The target is cysteine dioxygenase from a bilaterian animal, an iron enzyme that oxidizes cysteine. The site centres on a short, largely nonpolar helix and the loops and strands beside it.

Target sequence: MEQTEVLKPRTLADLVHILHQLFAGDEVNVEEVHAVLEAYDSDPAEWAVYAKFDQYRYTRNLVDQGNGKFNLMILCWGEGHGSSIHDHTDSHCFLKMLQGNLKETLFAWPDKKSNEMTKKSERTLRENQCAYINDSIGLHRVENISHTEPAVSLHLYSPPFDTCHAFDQRTGHKNKVTMTFHSKFGIRTPFPTSGSLENN

Starting minibinder, 76 residues: GPAPNLDKLSAEEAERRLRALGAAIAARDLPRMRVAMRSLAGDMPFLKAFIKYAMRKARLSPGEQEEALRLYREVQ

Predicted complex (target, then binder):
């Protein structure tokens, strides 16, 4: 197993290459992954192709599949867009700001029937900052509270997952949700394939 | 939907045009900024975001920033 020193990624492509090296072994070093993600200085020219916005909700845009070890994606948050309170399906979640700001509200896991969920903290995630969460830390909601500026964040999930739970803040009740991609590798999905039936 | 994003360009071409704009901003070269901004006018919200990033990176003075933003408004 190769011992990798933490390097400063020169570009987004270099960051992806370094991440593949960090995940080549059997174990994930959270501190090294966090440091490498934080060290990347965001350059919008390098991620512009992934930055696809939707009018009504934030989008998830797949950048790299991590050879099955992780998913790397870019989330685009229009003004006022926010997530549900959600868990992370026993996976690591790294959240790095590429542009703009996001408000993160941390919640405790509900332990009482039909009670309003308990906030643990709030913070503002700022440009280039990398945050970390897993299910042992808690649940969170992420929001772009700006009325004038979009936000863009880079997310790494390991292991990959496509379902999680959304929680009702007033009751603590959860529902399973399936998360989908707005785009993959710079290409909008669900992109109608060339098919005689759809006449794209 | 909203104004087209950079989907109409290949990733390589989009990056090249953004790099040209960044270089023009760093050089404080208004004619080159105008040309580069016009080549990216298909996605005005992203163009504005990139200009703000490039001005910050190049440490443009407030007056220089005002001139660059004036050009941005001209290409709308």
């Amino acid at each position: 197993m190769e011992q990798t020193e933490v390097l400063k990624p020169r570009t987004l492509a270099d960051l992806v290459h370094i991440l593949h090296q960090l995940f080549a072994g059997d174990e994930v070093n959270v501190e090294e992954v966090h440091a490498v993600l934080e060290a990347y200085d965001s350059d919008p020219a390098e991620w512009a192709v992934y930055a696809k916005f939707d009018q009504y909700r934030y989008t998830r845009n797949l950048v790299d599949q991590g050879n099955g070890k992780f998913n790397l994606m870019i989330l685009c948050w229009g003004e006022g867009h926010g997530s549900s309170i959600h868990d992370h399906t026993d996976s690591h979640c790294f959240l790095k700001m590429l542009q703009g700001n996001l408000k993160e509200t941390l919640f405790a896991w509900p332990d009482k029937k039909s009670n309003e969920m308990t906030k643990k903290s709030e913070r503002t995630l700022r440009e280039n900052q990398c945050a970390y969460i897993n299910d042992s830390i808690g649940l969170h909601r992420v929001e772009n509270i700006s009325h004038t500026e979009p936000a863009v964040s880079l997310h790494l999930y390991s292991p990959p997952f496509d379902t999680c739970h959304a929680f009702d803040q007033r009751t603590g009740h959860k529902n399973k949700v399936t998360m989908t991609f707005h785009s993959k590798f710079g290409i909008r999905t669900p992109f109608p394939t060339s098919g005689s039936l759809e006449n794209n | 939907g909203p104004a087209p994003n950079l989907d109409k360009l290949s990733a390589e071409e989009a990056e090249r045009r953004l790099r040209a704009l960044g270089a023009a901003i760093a050089a404080r070269d208004l004619p080159r900024m105008r040309v580069a901004m016009r080549s990216l006018a298909g996605d005005m919200p992203f163009l504005k975001a990139f200009i703000k990033y490039a001005m910050r990176k190049a440490r443009l003075s407030p007056g220089e920033q005002e001139e660059a933003l004036r050009l941005y408004r001209e290409v709308q």

The target's helix runs from Pro44 to Val49, with Phe53, Gln99 and Pro150 nearby and the charged Asp43, Lys52, Glu127 and Glu149 around them. The binder faces it with its first and third helices. All structures and outcomes here are computational predictions, judged at the binding interface rather than measured. Each variant is built on and compared with the best design so far, the incumbent.

The first variant combines D7G and Y53G. Binder loop residue Asp7 forms a salt bridge with target Lys52, and third-helix Tyr53 rests on target Pro44. Predicted affinity falls sharply, and no reliable pose emerges. Glycine removes both side chains and may also loosen the helix.

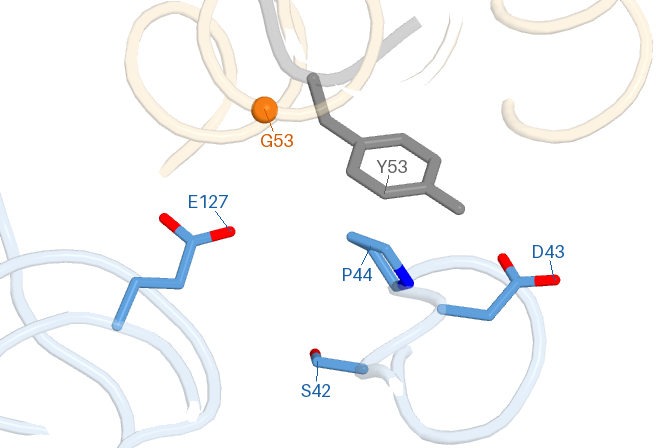
Y53G near target Asp43, Pro44 and Glu127, with the old side chain gray, the new one orange and target residues blue. These views use one predicted model apiece and draw its polar contacts as dashes; some don't hold up in repeat predictions, and the text doesn't count them.

Next come L18K and F46A. In the binder, first-helix Leu18 touches target Ala45, while third-helix Phe46 covers target Pro44, Trp47 and Ala48. This is a far poorer predicted binder, with no trustworthy placement. Adding charge and removing a ring could each spoil nonpolar packing.

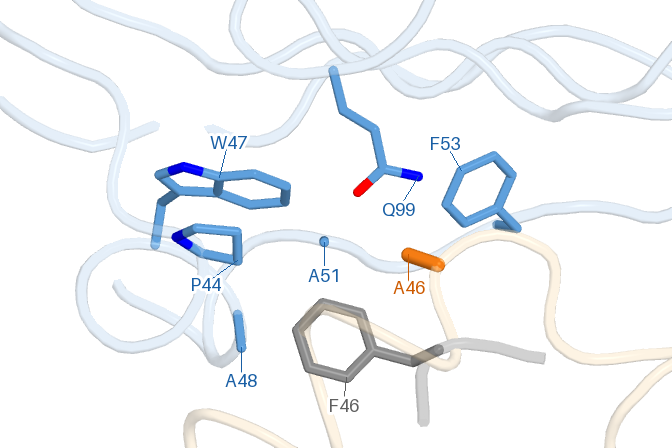
F46A beside target Pro44, Trp47 and Ala48.

V35R changes a second-helix residue with no steady target contact, and F50Q replaces a third-helix ring lying on target Pro44. The modelled interaction gets much weaker. The pose is uncertain, and either lost packing or a disturbed binder fold might be responsible.

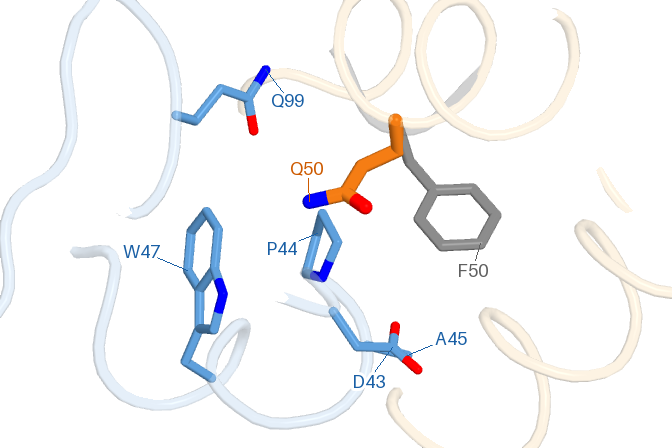
F50Q, laid onto the incumbent's pose, near target Pro44 and Ala45.

R19K and F50W alter the binder's first-helix Arg19, which pairs with target Asp43, and the same ring on target Pro44. Together they are predicted to weaken binding greatly. Charge and aromatic character are conserved, but without a dependable pose the cause stays open.

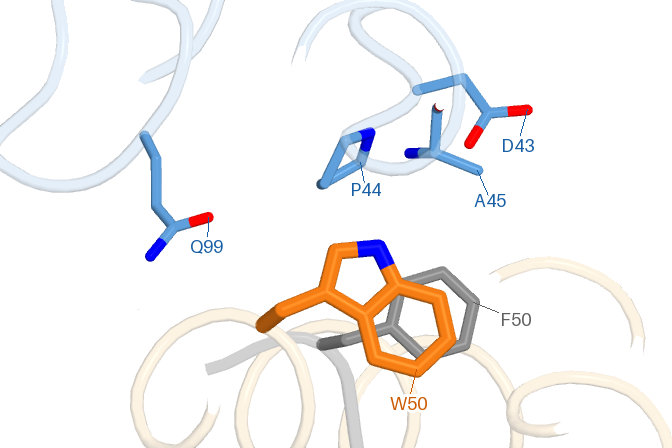
F50W near target Asp43, Pro44 and Ala45.

E15W and R19L both lie in the first helix, where Glu15 touches target Ala45 and Arg19 pairs with target Asp43. Predicted affinity drops steeply, and the binder finds no convincing position. Leucine cannot form the salt bridge, though the bulky tryptophan may also matter.

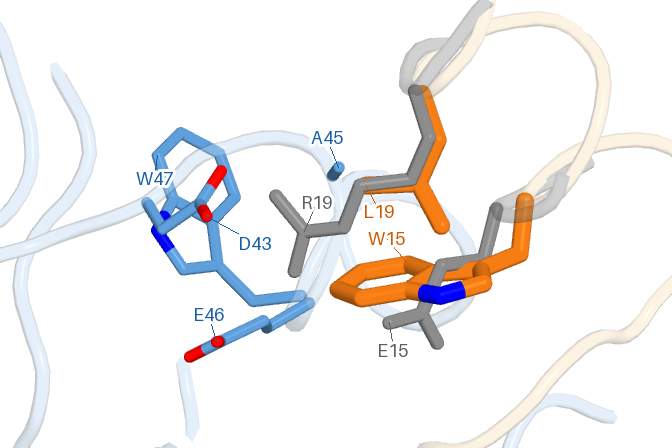
E15W and R19L, laid onto the incumbent's pose, near target Asp43, Ala45 and Glu46.

R19W changes only the partner of target Asp43. The result is a much poorer predicted binder, again without a reliable pose. Every variant lacking binder Arg19 has fared badly, suggesting that its long, positive side chain suits this acidic edge.

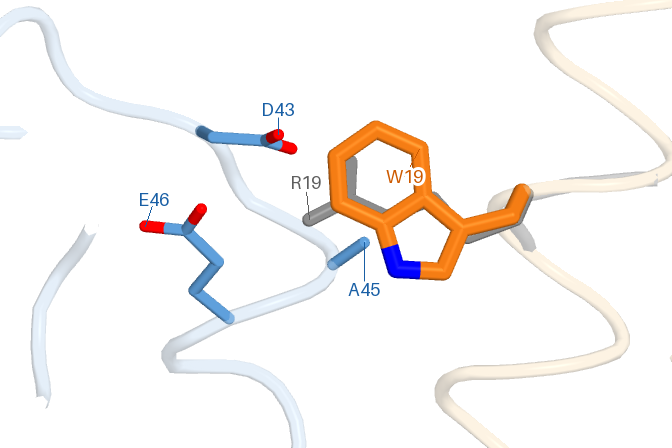
R19W, laid onto the incumbent's pose, near target Asp43, Ala45 and Glu46.

A49I enlarges a third-helix alanine that only grazes target Gln99. Predicted affinity rises greatly, and this variant becomes the incumbent. Binder Ile49 nestles against target Pro44, Phe53, Gln99 and Pro150, and its backbone hydrogen-bonds to Gln99, although binder Phe50 eases off Pro44. The branched side chain probably fills a hollow that alanine leaves empty.

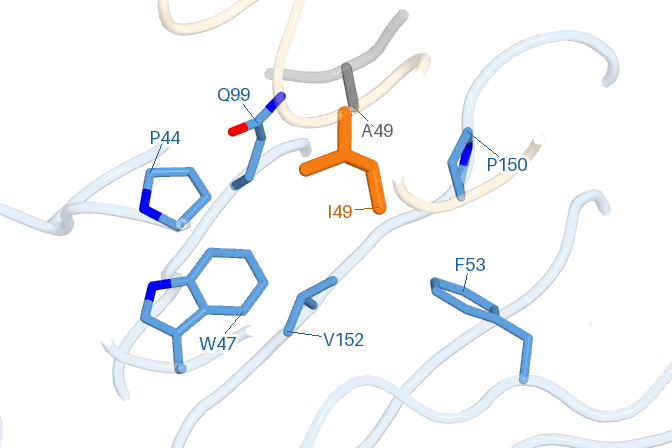
A49I among target Pro44, Phe53, Gln99 and Pro150.

L6V shortens a binder loop residue that has no steady target contact in this incumbent. Predicted binding is essentially unchanged, so the incumbent stays. Binder Pro45 now meets target Phe53, but Val6 remains unengaged, which probably explains the indifference.

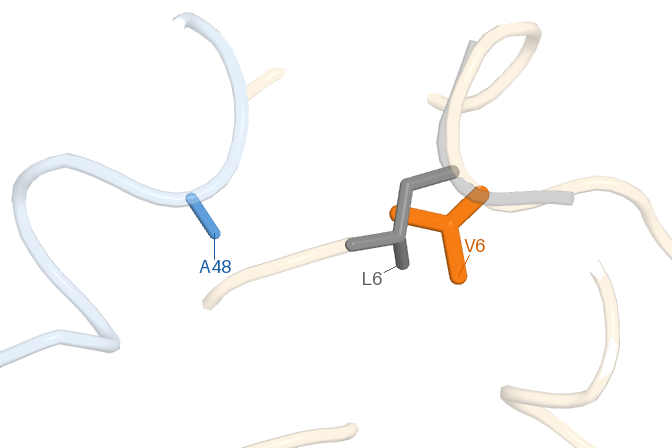
L6V near target Ala48.

E15Q removes the charge from a binder residue that just brushes target Ala45. The modelled interaction gets weaker. Gln15 makes the same light contact, and binder Pro45 reaches target Phe53. However, binder Ala11 leaves target Val49, Arg19 loses target Asp43, and Ile49 loses its hydrogen bond. These indirect losses may explain what the local contact does not.

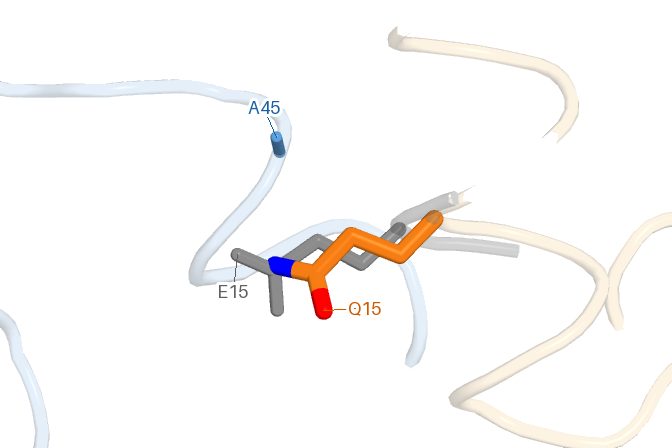
E15Q beside target Ala45.

F46V and F50Y change two third-helix rings. Phe46 lies against target Pro44, Trp47, Ala48 and Ala51, while Phe50 now only skims target Pro44 and Ala45. This is a better predicted binder, and both substitutions are carried forward. Val46 keeps Ala48 and Ala51, Tyr50 settles onto Pro44 and Ala45, and binder Pro45 gains target Phe53, though the Ile49 hydrogen bond goes. The smaller residue may let its neighbours sit closer, but neither substitution is tested alone.

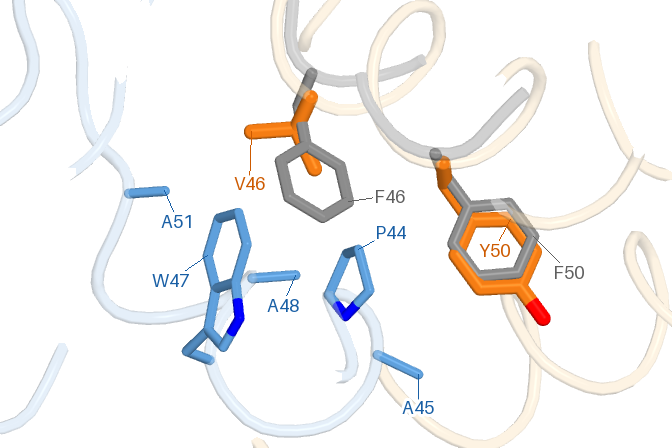
F46V and F50Y near target Pro44, Ala45, Ala48 and Ala51.

I49A trims the isoleucine among target Pro44, Phe53, Gln99 and Pro150, while R56Y replaces a third-helix arginine paired with target Glu127. Predicted affinity falls a long way. Binder Ala49 reaches only Gln99, Tyr56 has no steady partner, and new contacts elsewhere do not compensate. Given the earlier effect of A49I, the emptied hollow is the likelier cause.

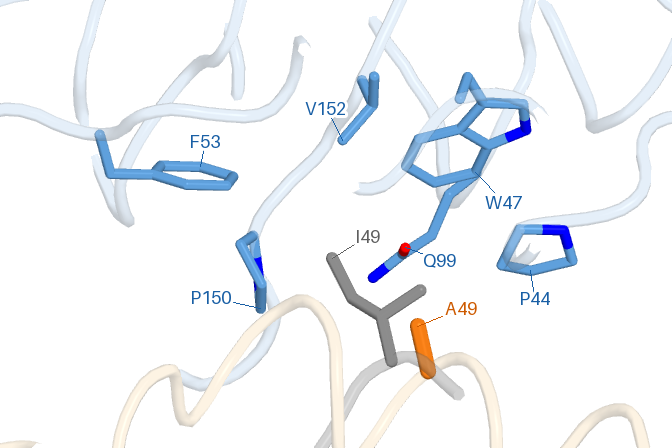
I49A among target Pro44, Phe53, Gln99 and Pro150.

D43S alters a binder loop residue that grazes target Ala51, and Y53E replaces the ring over target Asp43 and Pro44. The pair is predicted to weaken binding. Ser43 makes no steady contact. Glu53 still touches Pro44 but sits close to target Glu127, which loses its salt bridge with binder Arg56. Repulsion between the acids is a plausible reason.

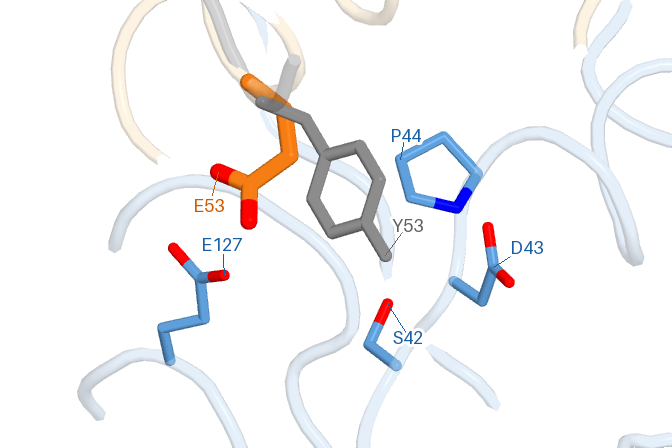
Y53E near target Asp43, Pro44 and Glu127.

D7Y and R56W replace the binder's salt-bridge partners for target Lys52 and Glu127. Predicted affinity holds about level, and neither is kept. Tyr7 lies along target Val49, Ala51 and Lys52 and hydrogen-bonds to the Ala51 backbone, while Trp56 finds no lasting contact. The new packing may offset the lost charge pairs.

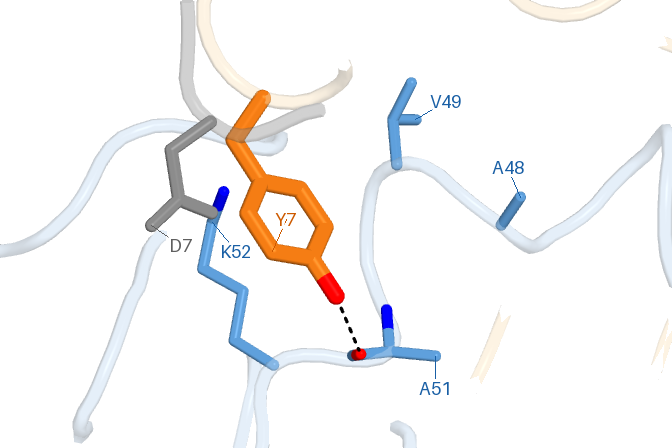
D7Y beside target Val49, Ala51 and Lys52.

L6S puts a small polar residue in place of the loop leucine, which in this incumbent touches target Ala48. The modelled interaction is about as strong as before, and the incumbent remains. Ser6 gives up the contact, suggesting that it contributes little.

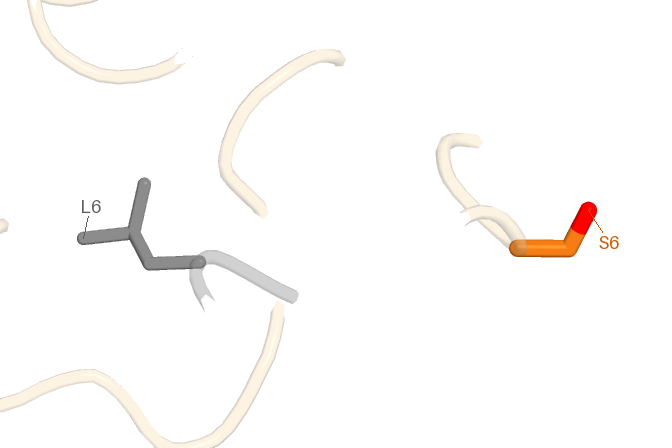
L6S, with the old binder laid onto the new pose and no target residue close enough to draw.

L18Y and P45I change first-helix Leu18, on target Ala45, and third-helix Pro45, on target Phe53. Predicted affinity rises, making this the new incumbent. Tyr18 spans target Ala45 and Ala48, and Ile45 touches target Pro150 as well as Phe53. Wider coverage of nonpolar surface probably helps, though the two contributions cannot be separated.

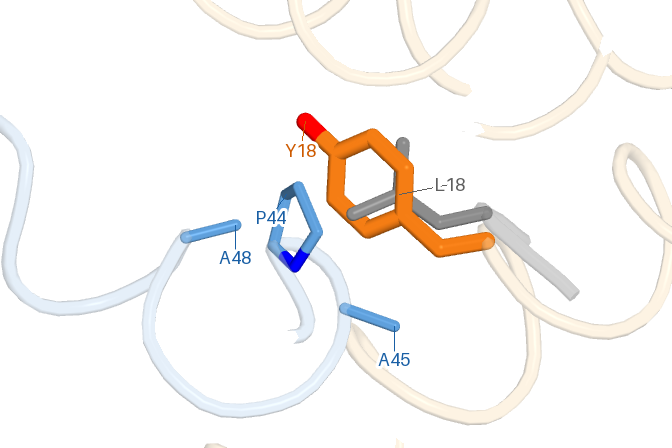
L18Y near target Pro44, Ala45 and Ala48.

A11V enlarges the first-helix residue on target Val49, and Y50W enlarges the ring on target Pro44 and Ala45. Predicted binding hardly moves, so both are left behind. The new residues keep the same partners, and their extra bulk apparently adds nothing useful.

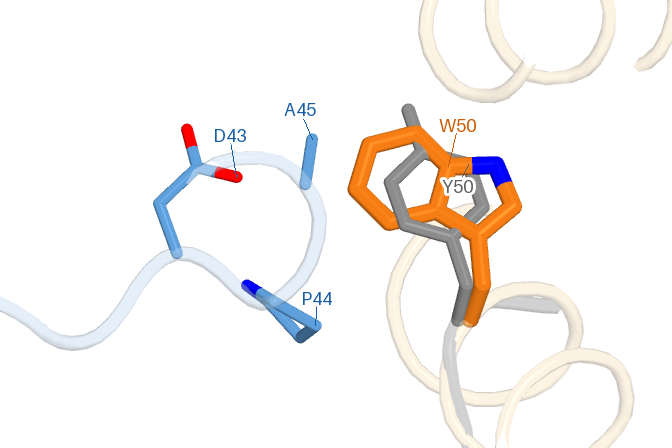
Y50W near target Asp43, Pro44 and Ala45.

E15I and Y53F follow. Binder Glu15 now touches target Ala45 and lies near the like-charged target Glu46, while binder Tyr53 covers target Asp43 and Pro44. The variant is a comparable predicted binder, and the incumbent stands. Ile15 leans on Glu46, the new phenylalanine keeps the tyrosine's partners, and binder Arg19 slips off Ala45. Relief of repulsion may balance that loss, and the tyrosine hydroxyl seems dispensable.

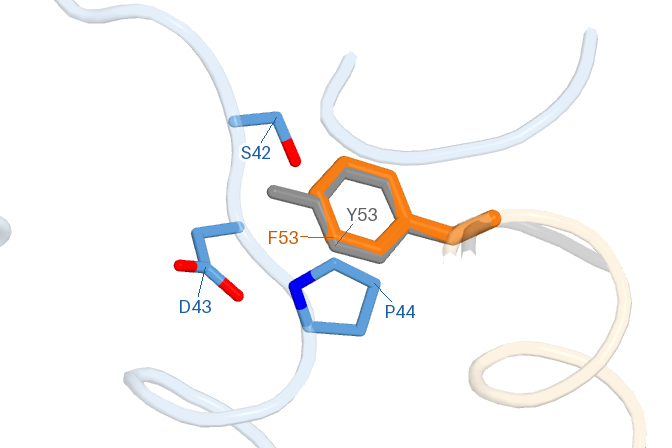
Y53F beside target Ser42, Asp43 and Pro44.

Y53W puts a larger ring in place of the tyrosine on target Asp43 and Pro44. Predicted affinity stays much the same, and the substitution is not kept. Trp53 retains both contacts and adds a hydrogen bond to the backbone of target Ser42, which perhaps gains little over bonding to water.

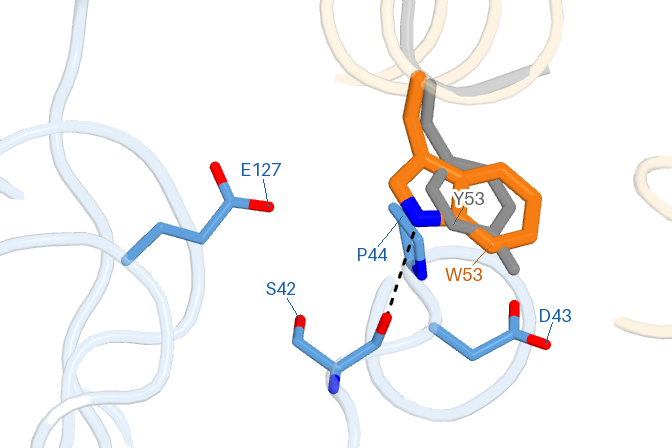
Y53W near target Ser42, Asp43, Pro44 and Glu127.

The best design overall carries L18Y, P45I, F46V, A49I and F50Y. It is a far better predicted binder than the start, with a confidently modelled interface.

Final sequence: GPAPNLDKLSAEEAERRYRALGAAIAARDLPRMRVAMRSLAGDMIVLKIYIKYAMRKARLSPGEQEEALRLYREVQ

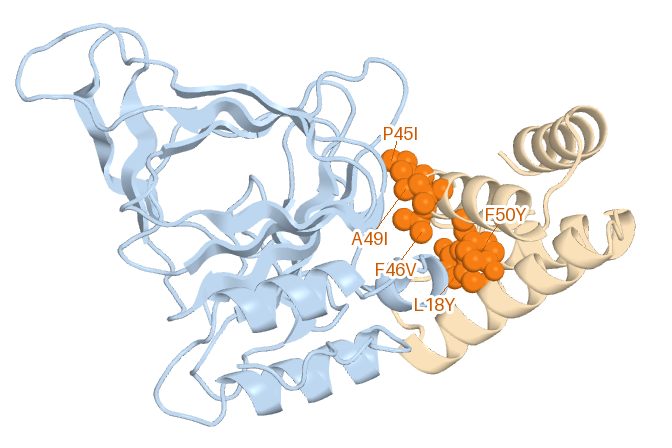
The final complex, with the target pale blue, the binder pale orange and side chains that differ from the start as orange spheres.

The predictions favor a nonpolar core on the binder's third helix. The clearest preference is for isoleucine at position 49, among target Pro44, Phe53, Gln99 and Pro150. Around it, with support only from paired substitutions, are branched side chains at binder positions 45 and 46 and aromatic rings at 18 and 50, covering target Phe53, Pro150 and the exposed face of the short helix. Binder position 53 accepts tyrosine, phenylalanine or tryptophan over target Pro44.

At the rim, the predictions favor keeping binder Arg19 opposite target Asp43 and Glu46. Binder Asp7, Lys52 and Arg56 pair with target Lys52, Glu149 and Glu127, respectively, although Asp7 and Arg56 can be exchanged together for aromatics at little predicted cost. Binder position 6 is tolerant. The changes to avoid are replacing Arg19, glutamine at 15, alanine at 49 and, judging from paired substitutions, glycine or an acid at 53 and polar or very small side chains against the target's helix.